# Shaping a minibinder for the copper chaperone CopZ

The target is CopZ, a copper chaperone from Bacteroidota, and the sequence used here may cover just one domain of it. The site lies across several beta strands and their adjoining loops, where hydrophobic and charged side chains sit close together.

Target sequence: MYADTKQILIFKTNIRTPKDHHAVKNSLDTHQQISQWNIDMQDVDCVLRIESYQVKTHEIIALINSQGYQCSELE

Starting minibinder, 84 residues: SLFRDANELAQALFPGEEGRRRLKRAYLILLTRLASPVSPEAAAYLQELLDFIQRQVRERGSPETRRRMASRFAKAERVIRALQ

Predicted structure:
């Protein structure tokens, strides 16, 4: 059964500075479906890693976009 | 850290190249899964990720990169095999 397997979602963003990180931190920390997250702001792609059981990629993209930042799946 | 490990391998195999994103994504997923409880349902997908990464190391890796990654691949293979 697939429904209870933790999912790992990887995104490219433009969250590059500590100010940018602070801007998205509350939204990510308070999201009930996000188990763990972190951002590599020194990477050229500013990679966001999400661990979650049920969150979909479009939900994360919408969440990050709503804070004024770009977000797409890392290709 | 997971980011450090993934970034180091991607840079070693694809210095300044676009292909490093796909490798980095695959290795971040693999590392995250191996650091936590892994379900049998994920085994085939994890094997696909490992096979892809092993091929990149074989095709692009320096002798140093191949040596460094050999034990990590062996550990990953044992974990994935135990799930099956």
């Amino acid at each position: 059964m697939y429904a209870d397997t933790k999912q790992i979602l990887i995104f490219k963003t433009n969250i590059r500075t500590p100010k940018d990180h602070h801007a998205v931190k509350n939204s990510l920390d308070t999201h009930q479906q996000i188990s763990q997250w972190n951002i590599d702001m020194q990477d050229v792609d500013c990679v966001l890693r999400i661990e979650s059981y049920q969150v979909k990629t479009h939900e994360i993209i919408a969440l990050i976009n709503s804070q004024g930042y770009q977000c797409s799946e890392l290709e | 850290s997971l980011f450090r490990d993934a970034n180091e391998l991607a840079q070693a195999l694809f210095p300044g190249e676009e292909g490093r994103r796909r490798l980095k994504r695959a290795y971040l997923i693999l590392l995250t899964r191996l650091a936590s409880p892994v379900s049998p349902e994920a085994a085939a997908y994890l094997q696909e990720l490992l096979d892809f990464i092993q091929r990149q190391v074989r095709e692009r890796g320096s002798p140093e990169t191949r040596r460094r990654m050999a034990s990590r691949f062996a550990k990953a293979e044992r974990v994935i095999r135990a799930l099956q």

All structures and binding outcomes here are computational estimates, and none has been measured. Each design is made from the running best and compared with it, beginning with the starting minibinder.

## The binder's first and second helices

What happens when asparagine 7 changes to histidine in the binder's first helix, and leucine 28 to valine in its second?

The pair is predicted to weaken binding. Histidine replaces a small amide with a ring, and valine shortens a hydrophobic side chain. Neither this design nor the starting one can be placed reliably on CopZ, so contacts cannot explain the difference.

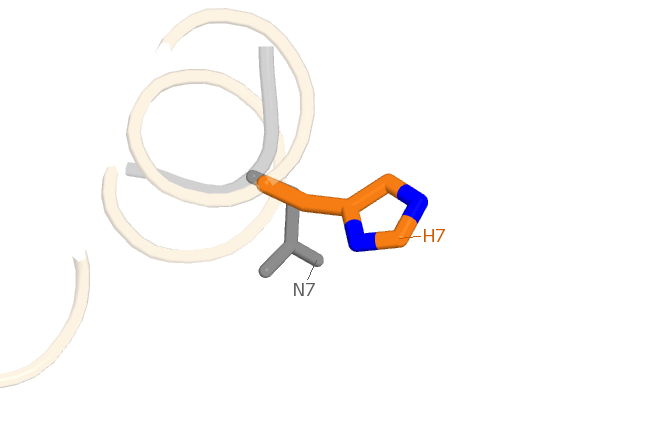
Asparagine 7 to histidine is shown with the old side chain in gray and the new in orange; target residues, blue in other close-ups, are too distant to appear. Dashes in these pictures mark polar contacts in a single prediction; a bond that most other predictions lack is treated as absent in the text.

How does asparagine 7 to tyrosine fare alongside isoleucine 29 to arginine?

Predicted binding weakens. The first helix gains an aromatic ring, while the second trades a hydrophobic side chain for a positive one. The binder's placement remains uncertain, and either mutation could be responsible.

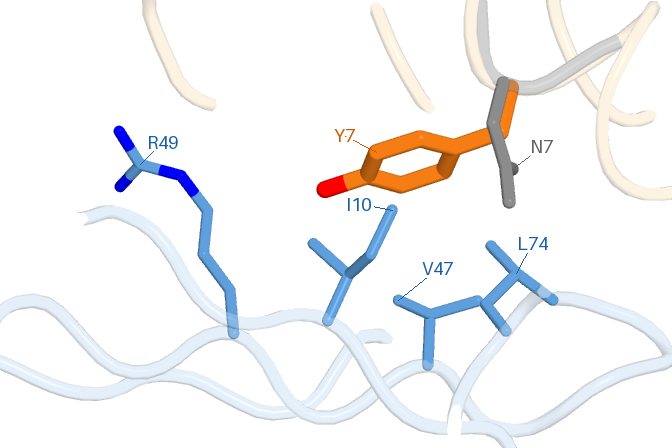
Asparagine 7 to tyrosine appears with target Ile10, Val47, Arg49 and Leu74, the old binder overlaid on the new pose.

What does asparagine 7 to tyrosine do alone?

It too is predicted to weaken binding. Both rings tried at this position appear in less favorable designs, which may mean that a small polar side chain fits better, though there are no dependable contacts to confirm it.

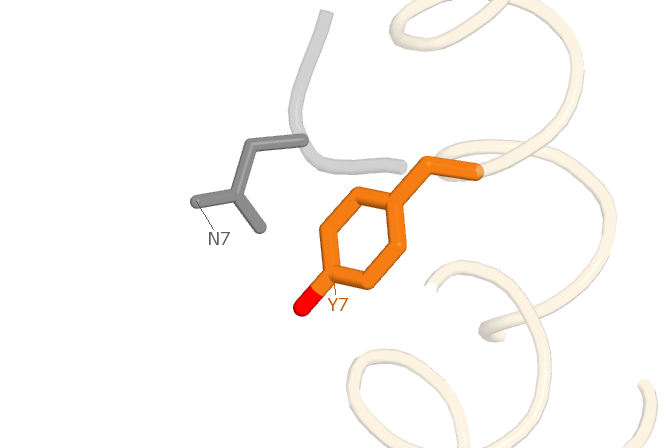
An overlay shows asparagine 7 to tyrosine, with no target residue near enough to draw.

What comes of arginine 21 to lysine with leucine 28 to tyrosine?

Weaker binding is predicted. Both mutations lie in the second helix, one keeping a positive charge and the other adding bulk and a hydroxyl. With no settled arrangement on the target, the cause stays open.

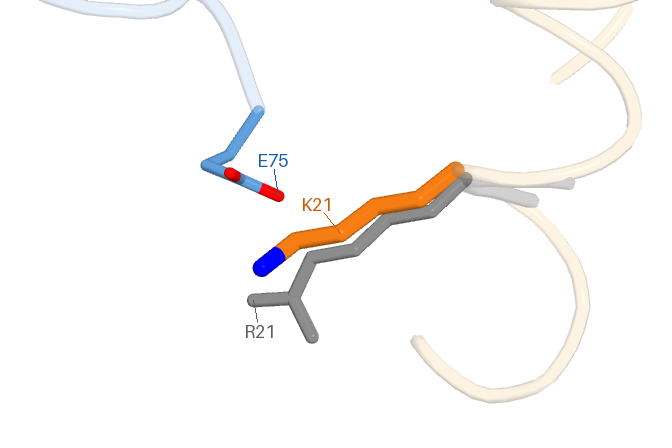
Arginine 21 to lysine is overlaid near target Glu75.

What if phenylalanine 3 changes to arginine and arginine 21 to valine?

This combination is expected to weaken binding. The first helix exchanges an aromatic surface for a charge, and the second loses a charge. The modelled complex is too uncertain to show which matters.

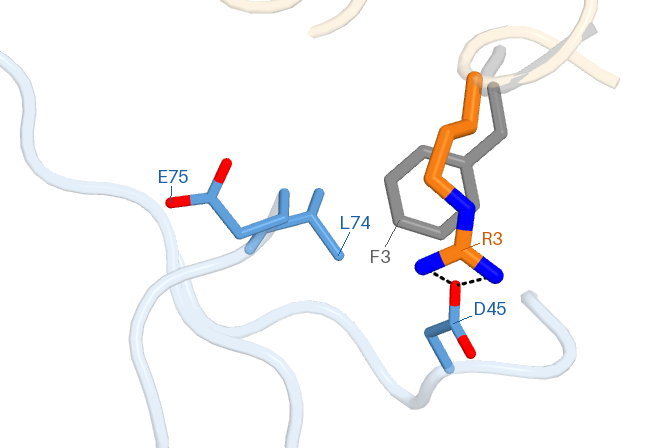
Phenylalanine 3 to arginine is seen in an overlay with target Asp45, Leu74 and Glu75.

How about arginine 22 to alanine together with isoleucine 29 to lysine?

The prediction is again for weaker binding. The second helix keeps its net charge, but a positive group moves along it and displaces a hydrophobic one. Losing that nonpolar surface may be costly, although no reliable contacts support the idea.

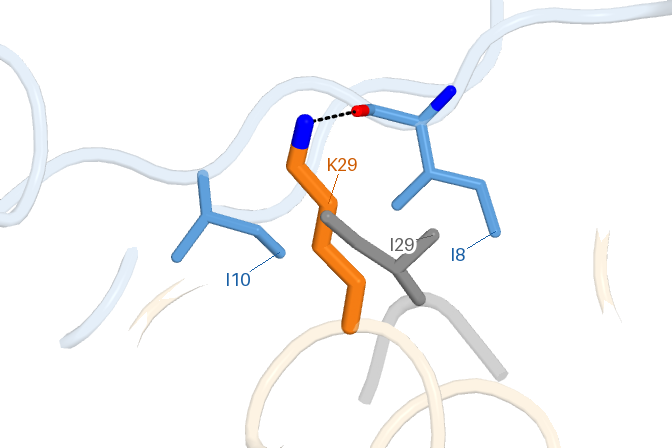
Isoleucine 29 to lysine is drawn with target Ile8 and Ile10.

What follows from phenylalanine 3 to arginine with leucine 28 to phenylalanine?

Together they are predicted to weaken binding, so the starting minibinder remains the running best. Both designs carrying binder Arg3 fall behind, but each has a second mutation and neither docks convincingly, so the arginine cannot be singled out.

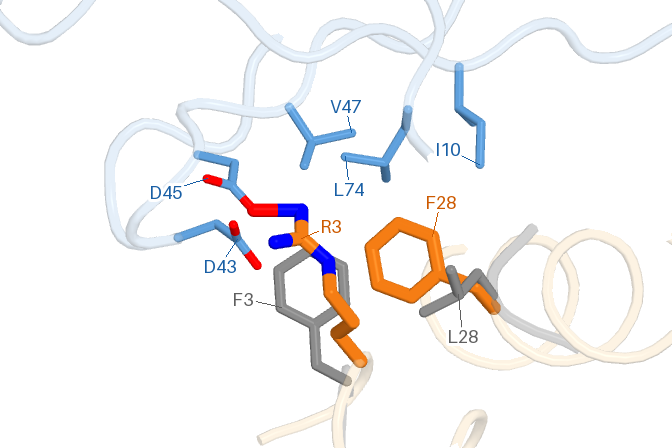
Phenylalanine 3 to arginine and leucine 28 to phenylalanine are overlaid beside target Ile10, Asp43, Asp45, Val47 and Leu74.

What is the effect of arginine 21 to lysine combined with arginine 33 to leucine?

The pair is predicted to strengthen binding, and this design becomes the running best. The binder now takes a well-defined position on CopZ. Near one end of its second helix, Lys21 forms a salt bridge with target Asp45 and rests against target Leu74 and Glu75. Near the other, Leu33 lies against target Lys6 and Ile8.

Leucine plausibly suits that spot because it can cover nonpolar surface without bringing a positive charge up to the target's lysine. This design alone, however, cannot separate the two mutations.

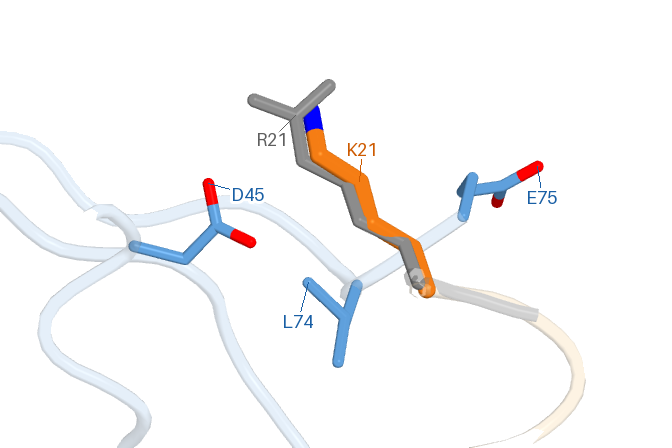
Arginine 21 to lysine is shown among target Asp45, Leu74 and Glu75.

What happens on changing lysine 21 back to arginine?

This is predicted to strengthen binding greatly, and the design becomes the running best. Like the lysine, binder Arg21 pairs with target Asp45 and leans on Leu74 and Glu75, although it also comes near the target's positive Lys12. Arginine's broad, flat charged group may fit this acidic patch better, but such similar contacts do not explain the size of the gain.

The running best now differs from the start only by arginine 33 to leucine. That mutation therefore accounts for the predicted improvement over the start.

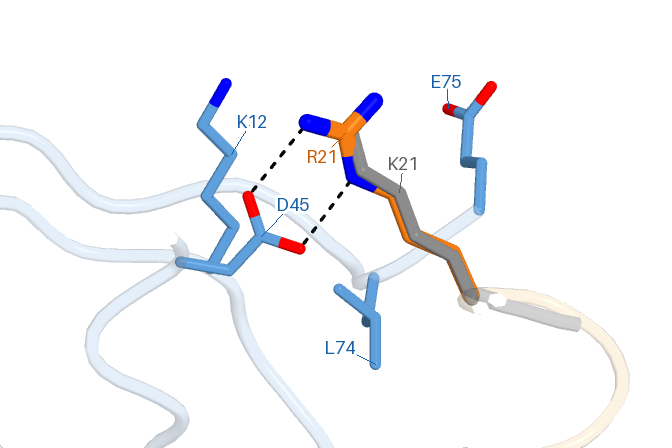
Lysine 21 to arginine appears with target Lys12, Asp45, Leu74 and Glu75.

## Across the target's strands

How does the binder respond to arginine 25 to valine?

Predicted binding weakens sharply. Binder Arg25, in the second helix, lies across target Ile10 and Leu74, whereas valine only grazes Leu74, and the binder sits differently on the target. The likely issue is reach: arginine's long carbon stem can cover hydrophobic residues that a short valine cannot get to.

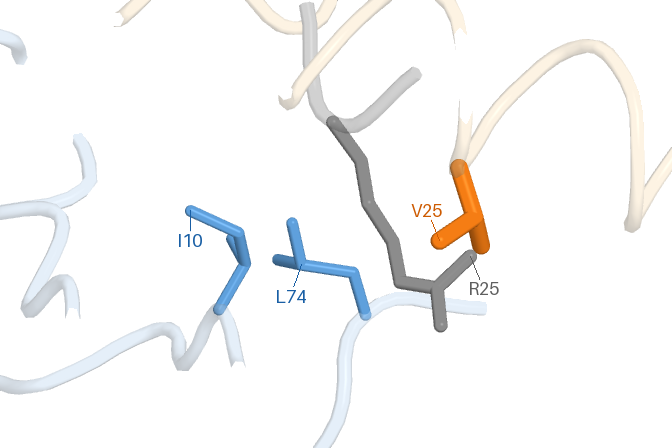
Arginine 25 to valine is pictured beside target Ile10 and Leu74.

What does isoleucine 29 to arginine do by itself?

It is predicted to weaken binding severely. Binder Ile29 nestles against target Ile8 and Ile10, and with arginine there the binder no longer has a reliable placement. A charged group is probably hard to accommodate against two isoleucines, which offer nothing to replace the water around it. The earlier designs with arginine or lysine here are consistent with that reading.

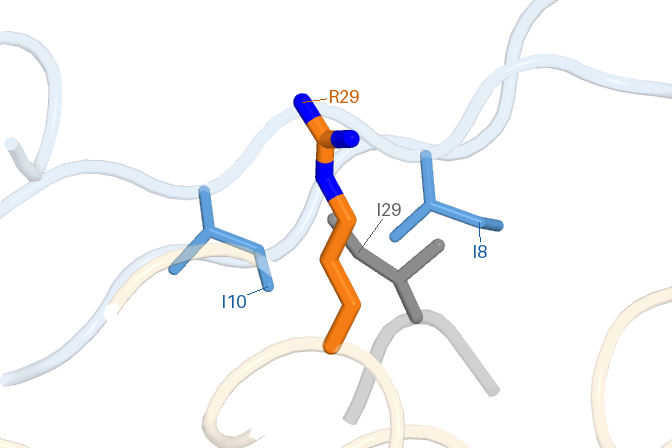
Isoleucine 29 to arginine is shown with target Ile8 and Ile10.

And what of leucine 33 to isoleucine?

Much weaker binding is predicted. Either side chain contacts target Ile8, but the hydrogen bond from binder Ser39 to target Thr5 disappears. Isoleucine branches closer to the backbone, which may disturb the end of the second helix and shift the loop after it. Shape appears to matter here even when size and hydrophobicity are preserved.

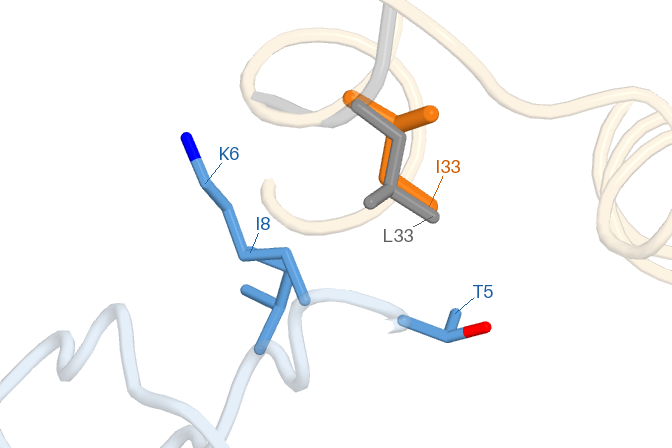
Leucine 33 to isoleucine is drawn near target Thr5, Lys6 and Ile8.

What results from isoleucine 29 to tyrosine plus threonine 32 to glutamate?

The pair is expected to weaken binding greatly, and the binder's position becomes uncertain. In the running best, Ile29 covers target Ile8 and Ile10, while Thr32 touches target Ile8 and Glu51 and hydrogen bonds to Arg49. Tyrosine may be too large for the hydrophobic patch, and glutamate may be repelled by Glu51 despite the nearby Arg49. Their separate effects are unknown.

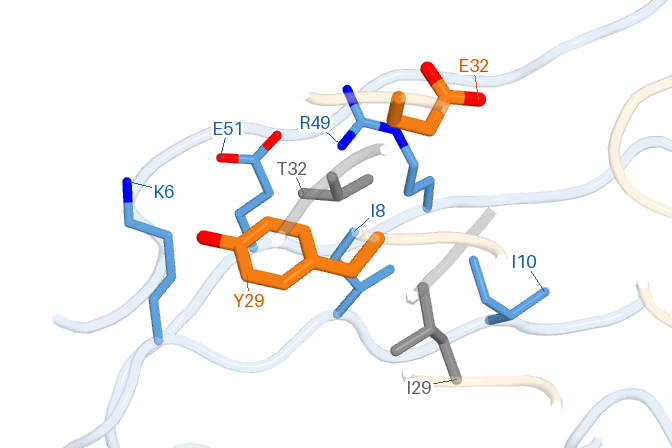
Isoleucine 29 to tyrosine and threonine 32 to glutamate appear with target Lys6, Ile8, Ile10, Arg49 and Glu51.

How does arginine 25 to phenylalanine work out with serine 36 to asparagine?

Binding is predicted to weaken by a wide margin, with no dependable docking left. Before the change, binder Arg25 meets target Ile10 and Leu74, and Ser36, in the loop after the second helix, just brushes target Lys6 and Glu51. A rigid ring may be unable to follow the path of a flexible arginine. Taken with the valine design, this suggests that hydrophobicity alone is not enough at position 25, though the loop mutation may share the cost.

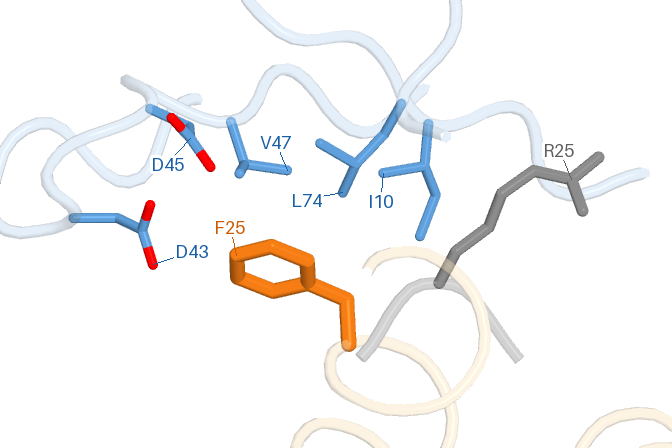
Arginine 25 to phenylalanine is seen with target Ile10, Asp43, Asp45, Val47 and Leu74.

What if phenylalanine 3 changes to tyrosine and leucine 33 to phenylalanine?

These mutations are predicted to weaken binding substantially, so the running best still carries only arginine 33 to leucine. Binder Phe3 sits against target Asn38, Ile39, Asp40, Val47 and Arg49, but tyrosine keeps no consistent contact. Binder Phe33 still reaches target Ile8. Elsewhere, the hydrogen bonds from binder Asn7 to target Asp40 and from binder Thr32 to target Arg49 are lost.

The added hydroxyl may not fit at position 3, or the larger ring at position 33 may push the helices out of place. The design cannot distinguish these possibilities.

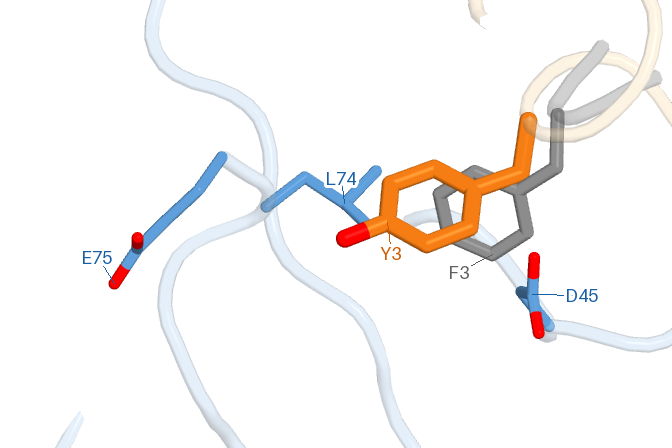
Phenylalanine 3 to tyrosine is shown with target Asp45, Leu74 and Glu75, the old binder overlaid on the new pose.

## The binder's loop and the target's N-terminal segment

What happens with serine 36 to glutamine and serine 39 to glycine?

The two loop mutations are predicted to strengthen binding, and both pass into the running best. Where binder Ser36 only skims target Lys6 and Glu51, glutamine forms a hydrogen bond with Glu51. Binder Ser39 hydrogen bonds to target Thr5, and glycine maintains that link through its backbone. Binder Glu41, in the third helix, also gains a hydrogen bond to Thr5.

Glutamine's length probably lets it span a gap that serine cannot, while glycine's flexibility may help the loop settle around Thr5. Neither mutation is tried alone, so the gain belongs to the pair.

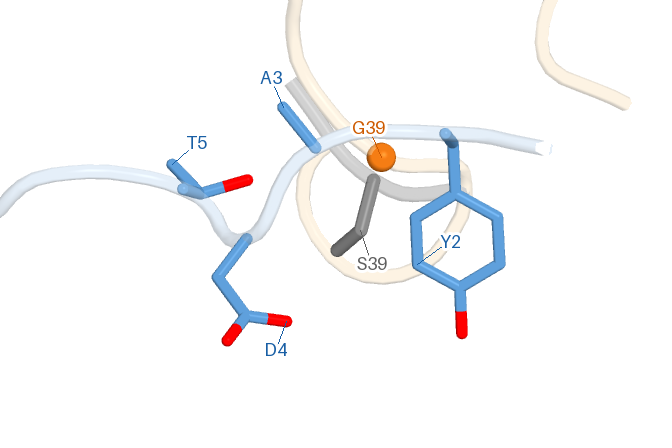
Serine 39 to glycine is pictured with target Tyr2, Ala3, Asp4 and Thr5.

## The whole interface

The best design overall combines arginine 33 to leucine, serine 36 to glutamine and serine 39 to glycine. Its interface is modelled with confidence, and it is predicted to bind far more strongly than the start.

Its sequence: SLFRDANELAQALFPGEEGRRRLKRAYLILLTLLAQPVGPEAAAYLQELLDFIQRQVRERGSPETRRRMASRFAKAERVIRALQ

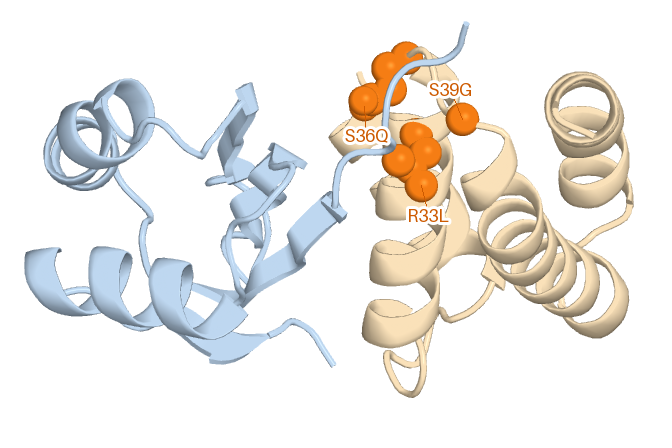
The final complex shows CopZ in pale blue and the binder in pale orange, with side chains that differ from the start as orange spheres.

The predictions favor a second helix that lays aliphatic side chains over target Ile8 and Ile10, using binder Leu28, Ile29 and Leu33. The evidence is clearest at position 33, where leucine far outperforms both arginine and isoleucine. Binder Arg25 extends this cover to target Leu74, and the small Thr32 combines packing with a hydrogen bond to target Arg49. On the first helix, they favor phenylalanine at position 3, set against the target's strands, and asparagine at position 7, bonded to target Asp40.

Around that center, the favored binder meets acidic residues with positive ones. Its Arg21, much preferred to lysine, pairs with target Asp45, and its Lys24, never varied, pairs with target Asp43. In the loop, Gln36 and Gly39 are favored together, with hydrogen bonds to target Glu51 and Thr5.

The predictions argue against positive charge at binder positions 29 and 33, a short side chain at 25 and tyrosine at 7. Less certainly, because these mutations come only in pairs, they also argue against replacing Phe3, Leu28 or Thr32, and against aromatic rings at 25, 29 or 33.